# Fitting a minibinder to a bacterial YdhG-like protein

A tryptophan on a loop is the landmark of this site on a bacterial YdhG-like domain-containing protein. Beside it lies a largely hydrophobic patch, bordered by charged residues.

Target sequence: MPDFHPSHDERIDAYIHTSQQFAEPILRHCRALVHQACPEVEETIKWGMPHFMLNGEILCSMAAFKAHCAFVFWKAALMKDPALQQNAAEETAMGHLGKITHLKDLPSDEKMLAYLHEAVEINKKGIPLPKKSPASKKALTVPDDLKAALEQNPASLNTFEQFSYTHQKEYIEWITEAKTSATRTKRLHTAIAYMEAGKPRNWKYMKEWKNK

Starting 94-residue minibinder: EEEEEEERIEFLEAQIERVDALLKRYQRGDVDEEFIEEVAEVLEEVLAEFIRSGASEEDVETLRAFIEHLEEDDNTESLEPFLAFLRALIEDAL

Folding the sequences together gives this model.
Amino acid sequence: MPDFHPSHDERIDAYIHTSQQFAEPILRHCRALVHQACPEVEETIKWGMPHFMLNGEILCSMAAFKAHCAFVFWKAALMKDPALQQNAAEETAMGHLGKITHLKDLPSDEKMLAYLHEAVEINKKGIPLPKKSPASKKALTVPDDLKAALEQNPASLNTFEQFSYTHQKEYIEWITEAKTSATRTKRLHTAIAYMEAGKPRNWKYMKEWKNK
Amino acid sequence: EEEEEEERIEFLEAQIERVDALLKRYQRGDVDEEFIEEVAEVLEEVLAEFIRSGASEEDVETLRAFIEHLEEDDNTESLEPFLAFLRALIEDAL
């Protein structure tokens, strides 16, 4: 008899079906193991990618890219095997199981099920990740001298207004942290010149800002 | 055209380096307001490049969904999987 799985989300069926040929067996296998370890798991799509939910939280997720798949455990930081953190920390890492191009790149089924059971246990016990919440974004106050200089240079004003919060904050803080009025004046002139050219404060460290 | 493609590749490689640095910071517990701002900045710059270079509608919408995620309450919980997916998406565009 074919296995029928009423908890399958048809959007994940479609995702797997339209993935690259190499990825289809990987995604099907991971999906099967997730349901084996957690029969009550709920499937959904988040960020265009398959996600597996338990008790209103993400348990794990998987994705297929052009040349590899990735698998992540949502609360991997609480899991025992240090390899999960080491894989995620490597500059070439693609999730907690590394870059997956074949079924053989996955852990053995026994090890994968052990990981999944651990993740389910952490979820069911309600063990939270340590919160790493930043302070709320503070409203930016544009200093009067910067405001006046921007108003005298419409191109720089337009650039500043189109900047993200971060880029605006970088200029404001750079100018306001000057210890002398002479330094502040120099930074102000430099800031206007950079913004007239459409450049964020740290543009010299960004590859897209090459002279043409 | 060859120069523009080289610039696209160099830009995306720089963003991968930024994401790798963010992953290391996250894993050390160095998460603050500036960390979240840097994540948002990478997303916005990659989104602009994907739009400029004609990336797929699916990839663009994935980046938009990532940005929306950062704007939600409790957005810092489990950012490691988020950053891993972002890195993979950027690398896939190379």

Every structure and outcome here comes from prediction, with no binding measured. A script picks the mutations, and each step is compared with the incumbent, the best design so far. Residues belong to the binder unless marked as the target's.

At the start, A65, F66 and H69 of helix 3 and F82 and F85 of helix 4 surround that tryptophan, target W47. Helix 4 also lies across target F65, V72 and W74.

## The aromatic patch and its surroundings

Step 1 combines T62->S and S78->D. T62, in helix 3, grazes target W47 and M49, while S78, in helix 4, rests on target W74. The pair is predicted to be deleterious and is dropped. The variant has no reliable pose, so its contacts cannot be read. Putting a carboxylate against an aromatic ring may cost too much desolvation, though neither mutation is tested alone.

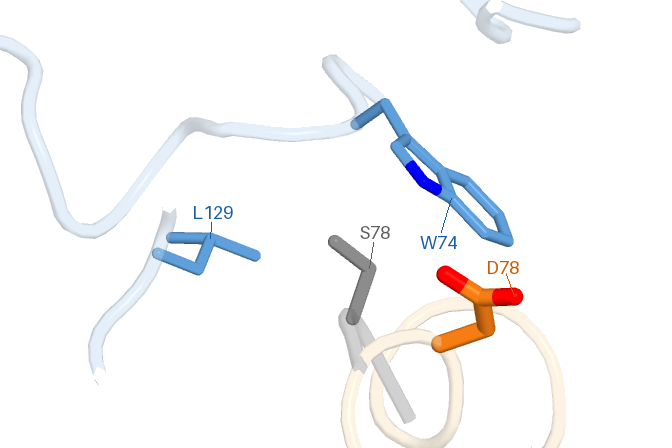
S78->D near target W74 and L129, with the old side chain gray, the new one orange and target residues blue. Only one of the repeated predictions is pictured each time, with dashes for its possible hydrogen bonds; the text counts only contacts that most of the models share.

Step 2 makes R18->H in helix 1 and L89->H in helix 4. R18 has no persistent target contact, and L89 only brushes target F65. The result is predicted to be neutral, so the incumbent stays. H18 remains out of contact and H89 is as marginal as the leucine, which probably leaves little to gain or lose.

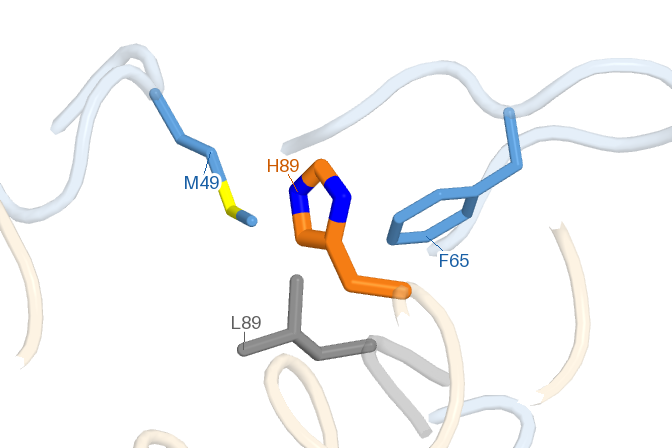
L89->H with target M49 and F65.

Step 3 brings A14->D in helix 1 and I36->F in helix 2, where neither original residue holds a contact with the target. The variant ranks level with the incumbent and is set aside. The new side chains find no partners either. The pose shifts and Q27 gains a hydrogen bond to the backbone of target A88, without apparent benefit.

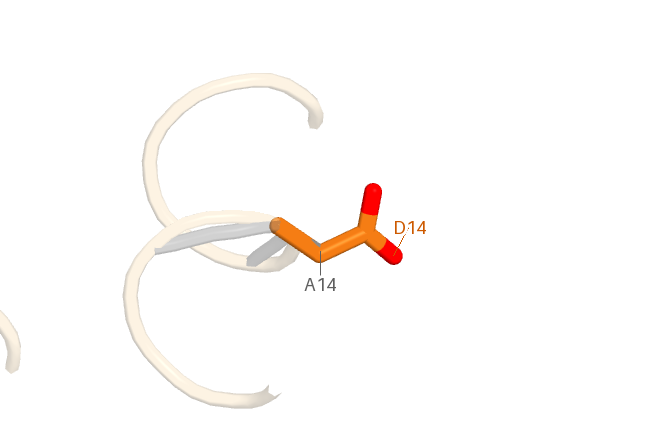
A14->D, with no target residue close enough to draw.

Step 4 pairs T62->S with A84->F. T62 lightly touches target W47 and M49, and A84, in helix 4, just reaches target G95. This combination is computed to be favorable and becomes the incumbent. F84 packs against target V72, A88, G95 and H96, while S62 merely skims target W47 and G48. As the pose moves, E80 gains a hydrogen bond to target H96 and F85 leaves target W47.

The likeliest explanation is that the phenyl ring fills space alanine left empty, although it is not tested alone. Serine at 62 is evidently tolerable here, which casts more suspicion on D78 in step 1.

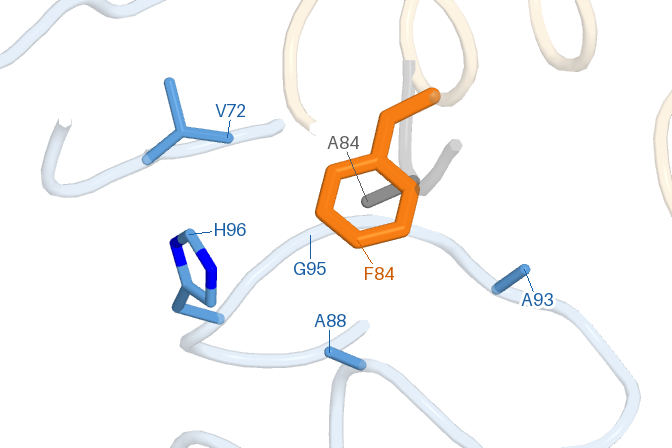
A84->F among target V72, A88, A93, G95 and H96.

Step 5 tries F11->E and S78->Y. In the incumbent, F11 of helix 1 packs against target Y205, and S78 against target W74. The variant scores below the incumbent and is discarded. Y78 still meets target W74, but E11 has no lasting contact, and the shifted pose loses the salt bridge from E91 to target K99. Giving up an aromatic contact is a plausible cost. Position 78 may also suit a small, uncharged residue better than either aspartate or tyrosine.

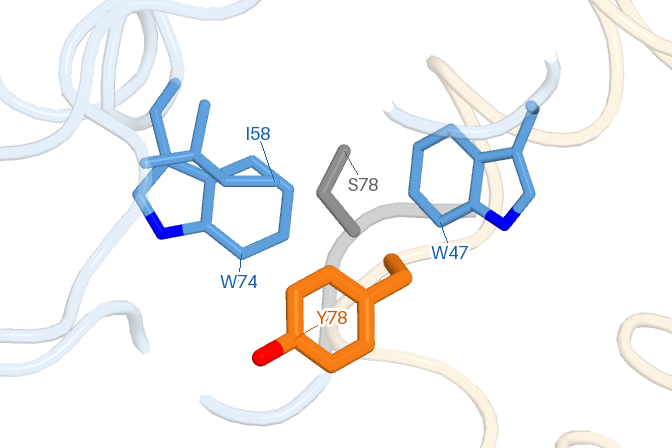
S78->Y with target W47, I58 and W74.

Step 6 introduces Q27->F and F66->V. Q27, in helix 1, hydrogen bonds to the backbone of target A88, and F66 lies against target W47. The design ranks far lower and is not kept. F27 packs on target A88 and A89 but cannot make that side-chain hydrogen bond. V66 still reaches target W47, yet the pose changes, A65 loses that tryptophan, and the E91 salt bridge disappears. Valine is smaller than phenylalanine and less suited to a helix, so it may support this cluster poorly.

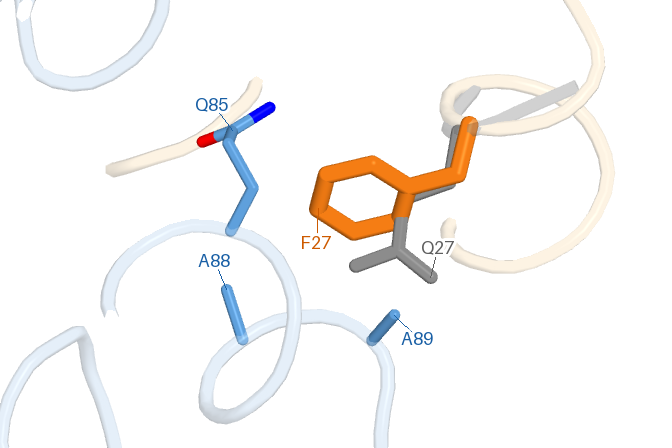
Q27->F beside target Q85, A88 and A89.

## Helix 2 and the charged flank

Step 7 is a single mutation, E34->S. The helix 2 glutamate packs against target T166 and hydrogen bonds to both its side chain and its backbone. The change is predicted to be neutral and is not carried forward. In the shifted pose S34 only grazes target K169, and E91 again loses target K99. Both the T166 bonds and that salt bridge therefore look dispensable.

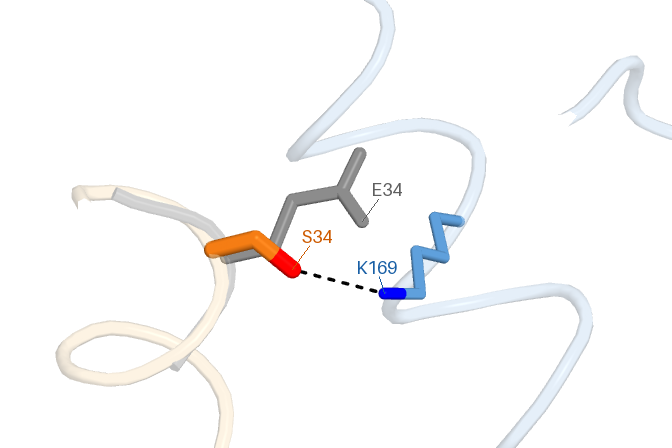
E34->S near target K169.

## Helices 3 and 4 around the target's phenylalanine

Step 8 combines E58->R, A88->S and L89->M. E58, in helix 3, has no regular partner, while A88 and L89 of helix 4 both pack against target F65. The trio ranks higher and takes over as the incumbent. R58 now lies against target Y15, S88 adds a hydrogen bond to target H68, and both S88 and M89 keep the packing on target F65. The pose shifts, breaking the E91 salt bridge.

Arginine suits an aromatic neighbor, and serine adds a hydroxyl with little extra bulk. Either could explain the gain, and methionine may contribute too.

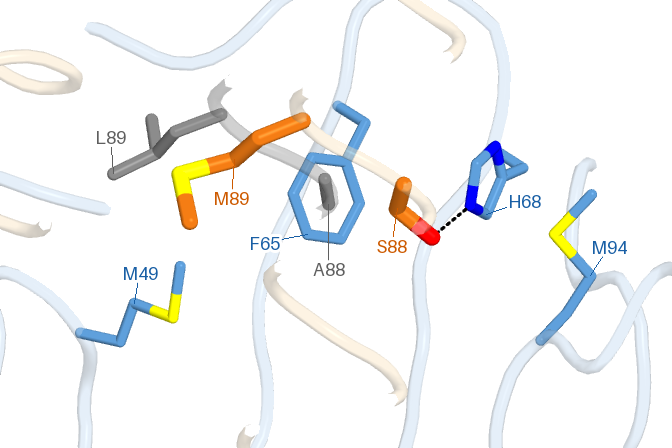
A88->S and L89->M with target M49, F65, H68 and M94.

Step 9 makes E33->Y, S62->Y and F85->W. The loop residue E33 has no steady partner, S62 now hydrogen bonds to the backbone of target W47, and F85 sits against target M49, A63, F65 and V72. The variant scores about the same, leaving the incumbent in place.

Y33 reaches target K137 and Y165, Y62 trades the hydrogen bond for packing on target W47 and M49, and W85 adds target S61. However, the binder moves, and F66 and H69 both lose target W47. The larger rings seem to redistribute packing without improving it.

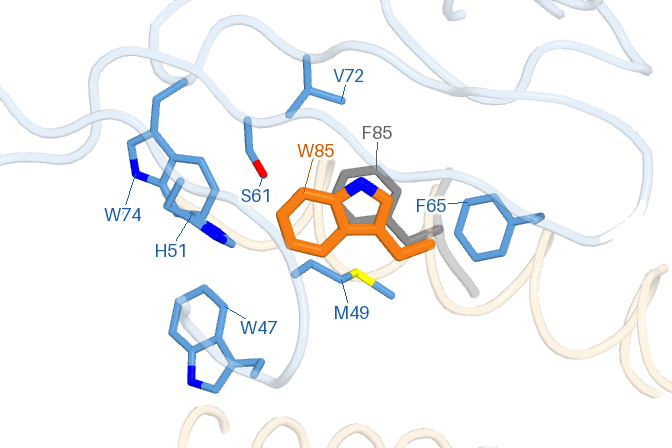
F85->W among target W47, M49, S61, F65, V72 and W74.

Step 10 installs tyrosines through E37->Y, F66->Y and D92->Y. E37, in helix 2, makes no consistent contact, and F66 packs on target W47. D92, in helix 4, touches target F65 and K66, with hydrogen bonds to the latter that involve each residue's backbone. This set is computed to be strongly unfavorable and is dropped.

Y37 meets target E170 and Y66 stays on target W47, but Y92 retains only packing against target K66. In the altered pose R87 also loses target T92. The missing hydrogen bonds at 92 are a reasonable suspect. So is position 66, since both steps that replace its phenylalanine fare much worse.

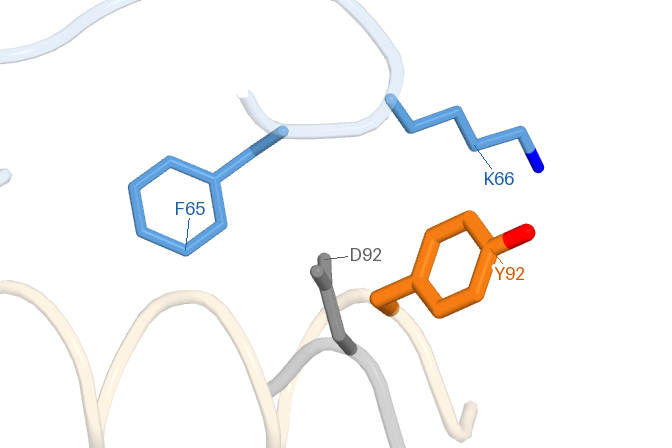
D92->Y beside target F65 and K66.

## The polar rim

Step 11 removes two negative charges from helix 2 with E34->N and E45->Q. In the current pose E34 sits close to the like-charged target E170, and E45 has no stable contact. The pair is predicted to be beneficial and is carried forward. Q45 hydrogen bonds to target N202, while N34 only brushes target K137. With the pose adjusted, E7 forms a salt bridge to target K204 and E41 packs on target T166.

Reduced repulsion near target E170 may help. Removing the charge at 34 alone made no difference in step 7, which points toward Q45, although that test used serine and an earlier pose.

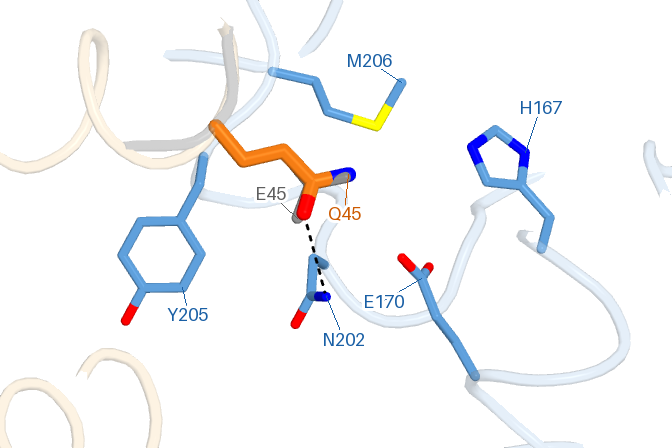
E45->Q with target H167, E170, N202, Y205 and M206.

Step 12 tests R25->Q, Q27->V and D59->N. R25 in helix 1 and D59 in helix 3 lack steady contacts, while Q27 bonds to the backbone of target A88. The variant ranks alongside the incumbent and is not adopted. Q25 and N59 find no partners, and V27 just skims target Q85 and K132. Contacts gained elsewhere may compensate, but the Q27 hydrogen bond looks optional, which makes F66->V the stronger suspect in step 6.

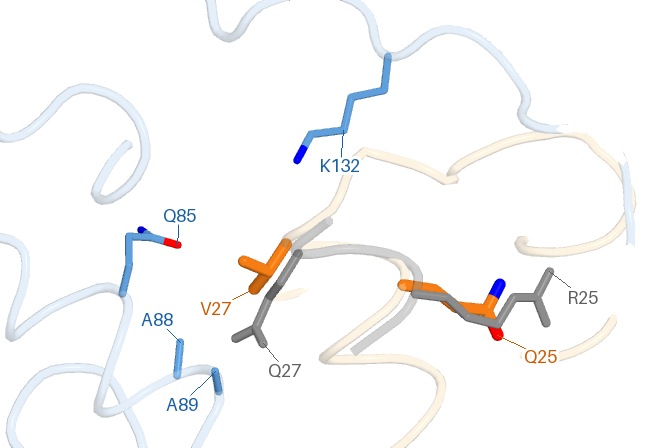
Q27->V and R25->Q near target Q85, A88, A89 and K132.

Step 13 changes one loop residue, V31->I. The valine's backbone hydrogen bonds to the backbone of target A135. The mutation is predicted to be neutral, and valine stays. I31 packs against target K132 instead, apparently an even exchange for such a conservative substitution.

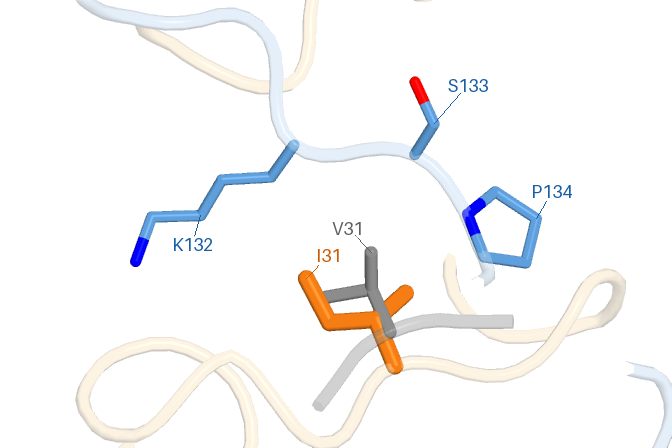
V31->I with target K132, S133 and P134.

Step 14 makes D32->E, E44->T and S62->T. The loop residue D32 grazes target A135 and K137, E44 of helix 2 grazes target Y205, and S62 bonds to the backbone of target W47. The design scores level with the incumbent, which is retained.

E32 forms a salt bridge with target K169, T44 has no steady contact, and T62 keeps the hydrogen bond while adding packing. Meanwhile, salt bridges from E7 to target K204 and from R18 to target E170 vanish, so gains and losses probably cancel.

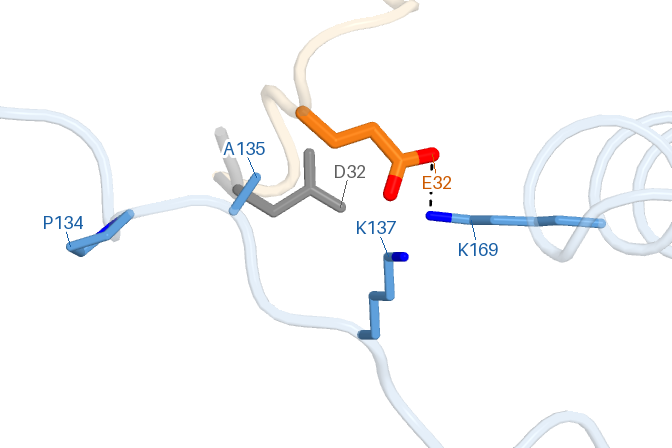
D32->E near target P134, A135, K137 and K169.

Step 15 is I51->E, at a helix 2 position that makes only glancing contact with target K210. It scores above the incumbent and replaces it. E51 forms a salt bridge with that lysine, a likely better match than a hydrophobic side chain beside a positive charge. This mutation alone earns the credit, though its effects spread. R58 gains a hydrogen bond to the backbone of target A64, S78 reaches target W47, and E80 and F84 lose target H96.

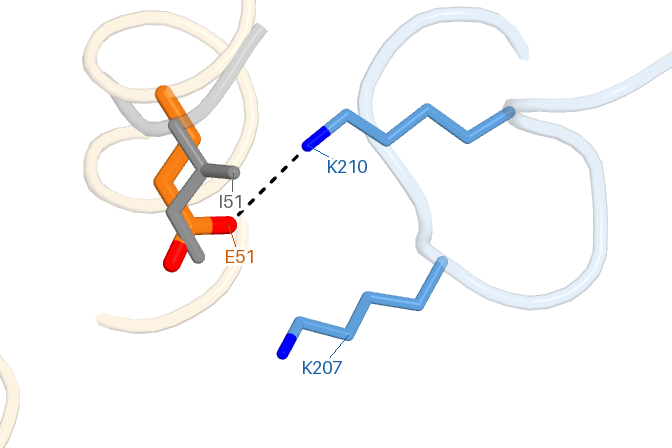
I51->E with target K207 and K210.

## The whole interface

The best design comes from step 15 and carries E34->N, E45->Q, I51->E, E58->R, T62->S, A84->F, A88->S and L89->M. It ranks far higher than the start, with a confidently predicted interface.

Final sequence: EEEEEEERIEFLEAQIERVDALLKRYQRGDVDENFIEEVAEVLEQVLAEFERSGASERDVESLRAFIEHLEEDDNTESLEPFLFFLRSMIEDAL

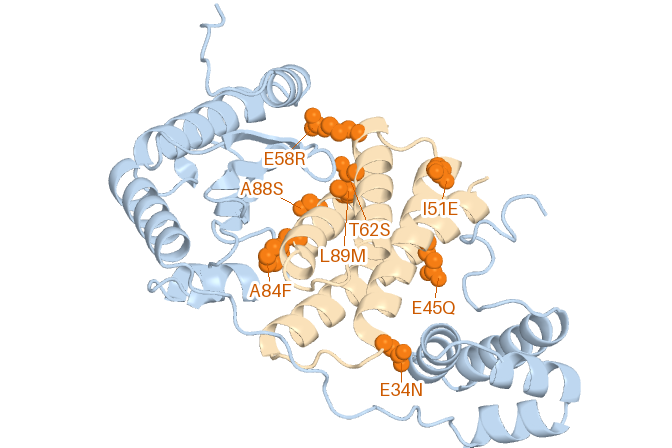
The final complex, with the target pale blue, the binder pale orange and side chains that differ from the start as orange spheres.

The predictions favor an aromatic center, with F66 and F82 against target W47, F85 over target M49, F65 and V72, and F84 beside target G95. Small hydroxyl-bearing residues fit among them: serine or threonine at 62, and serine at 78 and 88. R58 suits target Y15, and D92 supplies hydrogen bonds at target K66.

On the rim, the predictions favor F11 against target Y205, a neutral amide at 45 for target N202 and E170, and glutamate at 51 for target K210. Only the last of these is tested alone.

The changes to avoid, all judged from combined mutations, are valine or tyrosine at 66, aspartate or tyrosine at 78, tyrosine at 92 and glutamate at 11. Extra bulk or a new salt bridge also brings no predicted gain in the variants where it comes at the expense of existing contacts around target W47 or along the rim.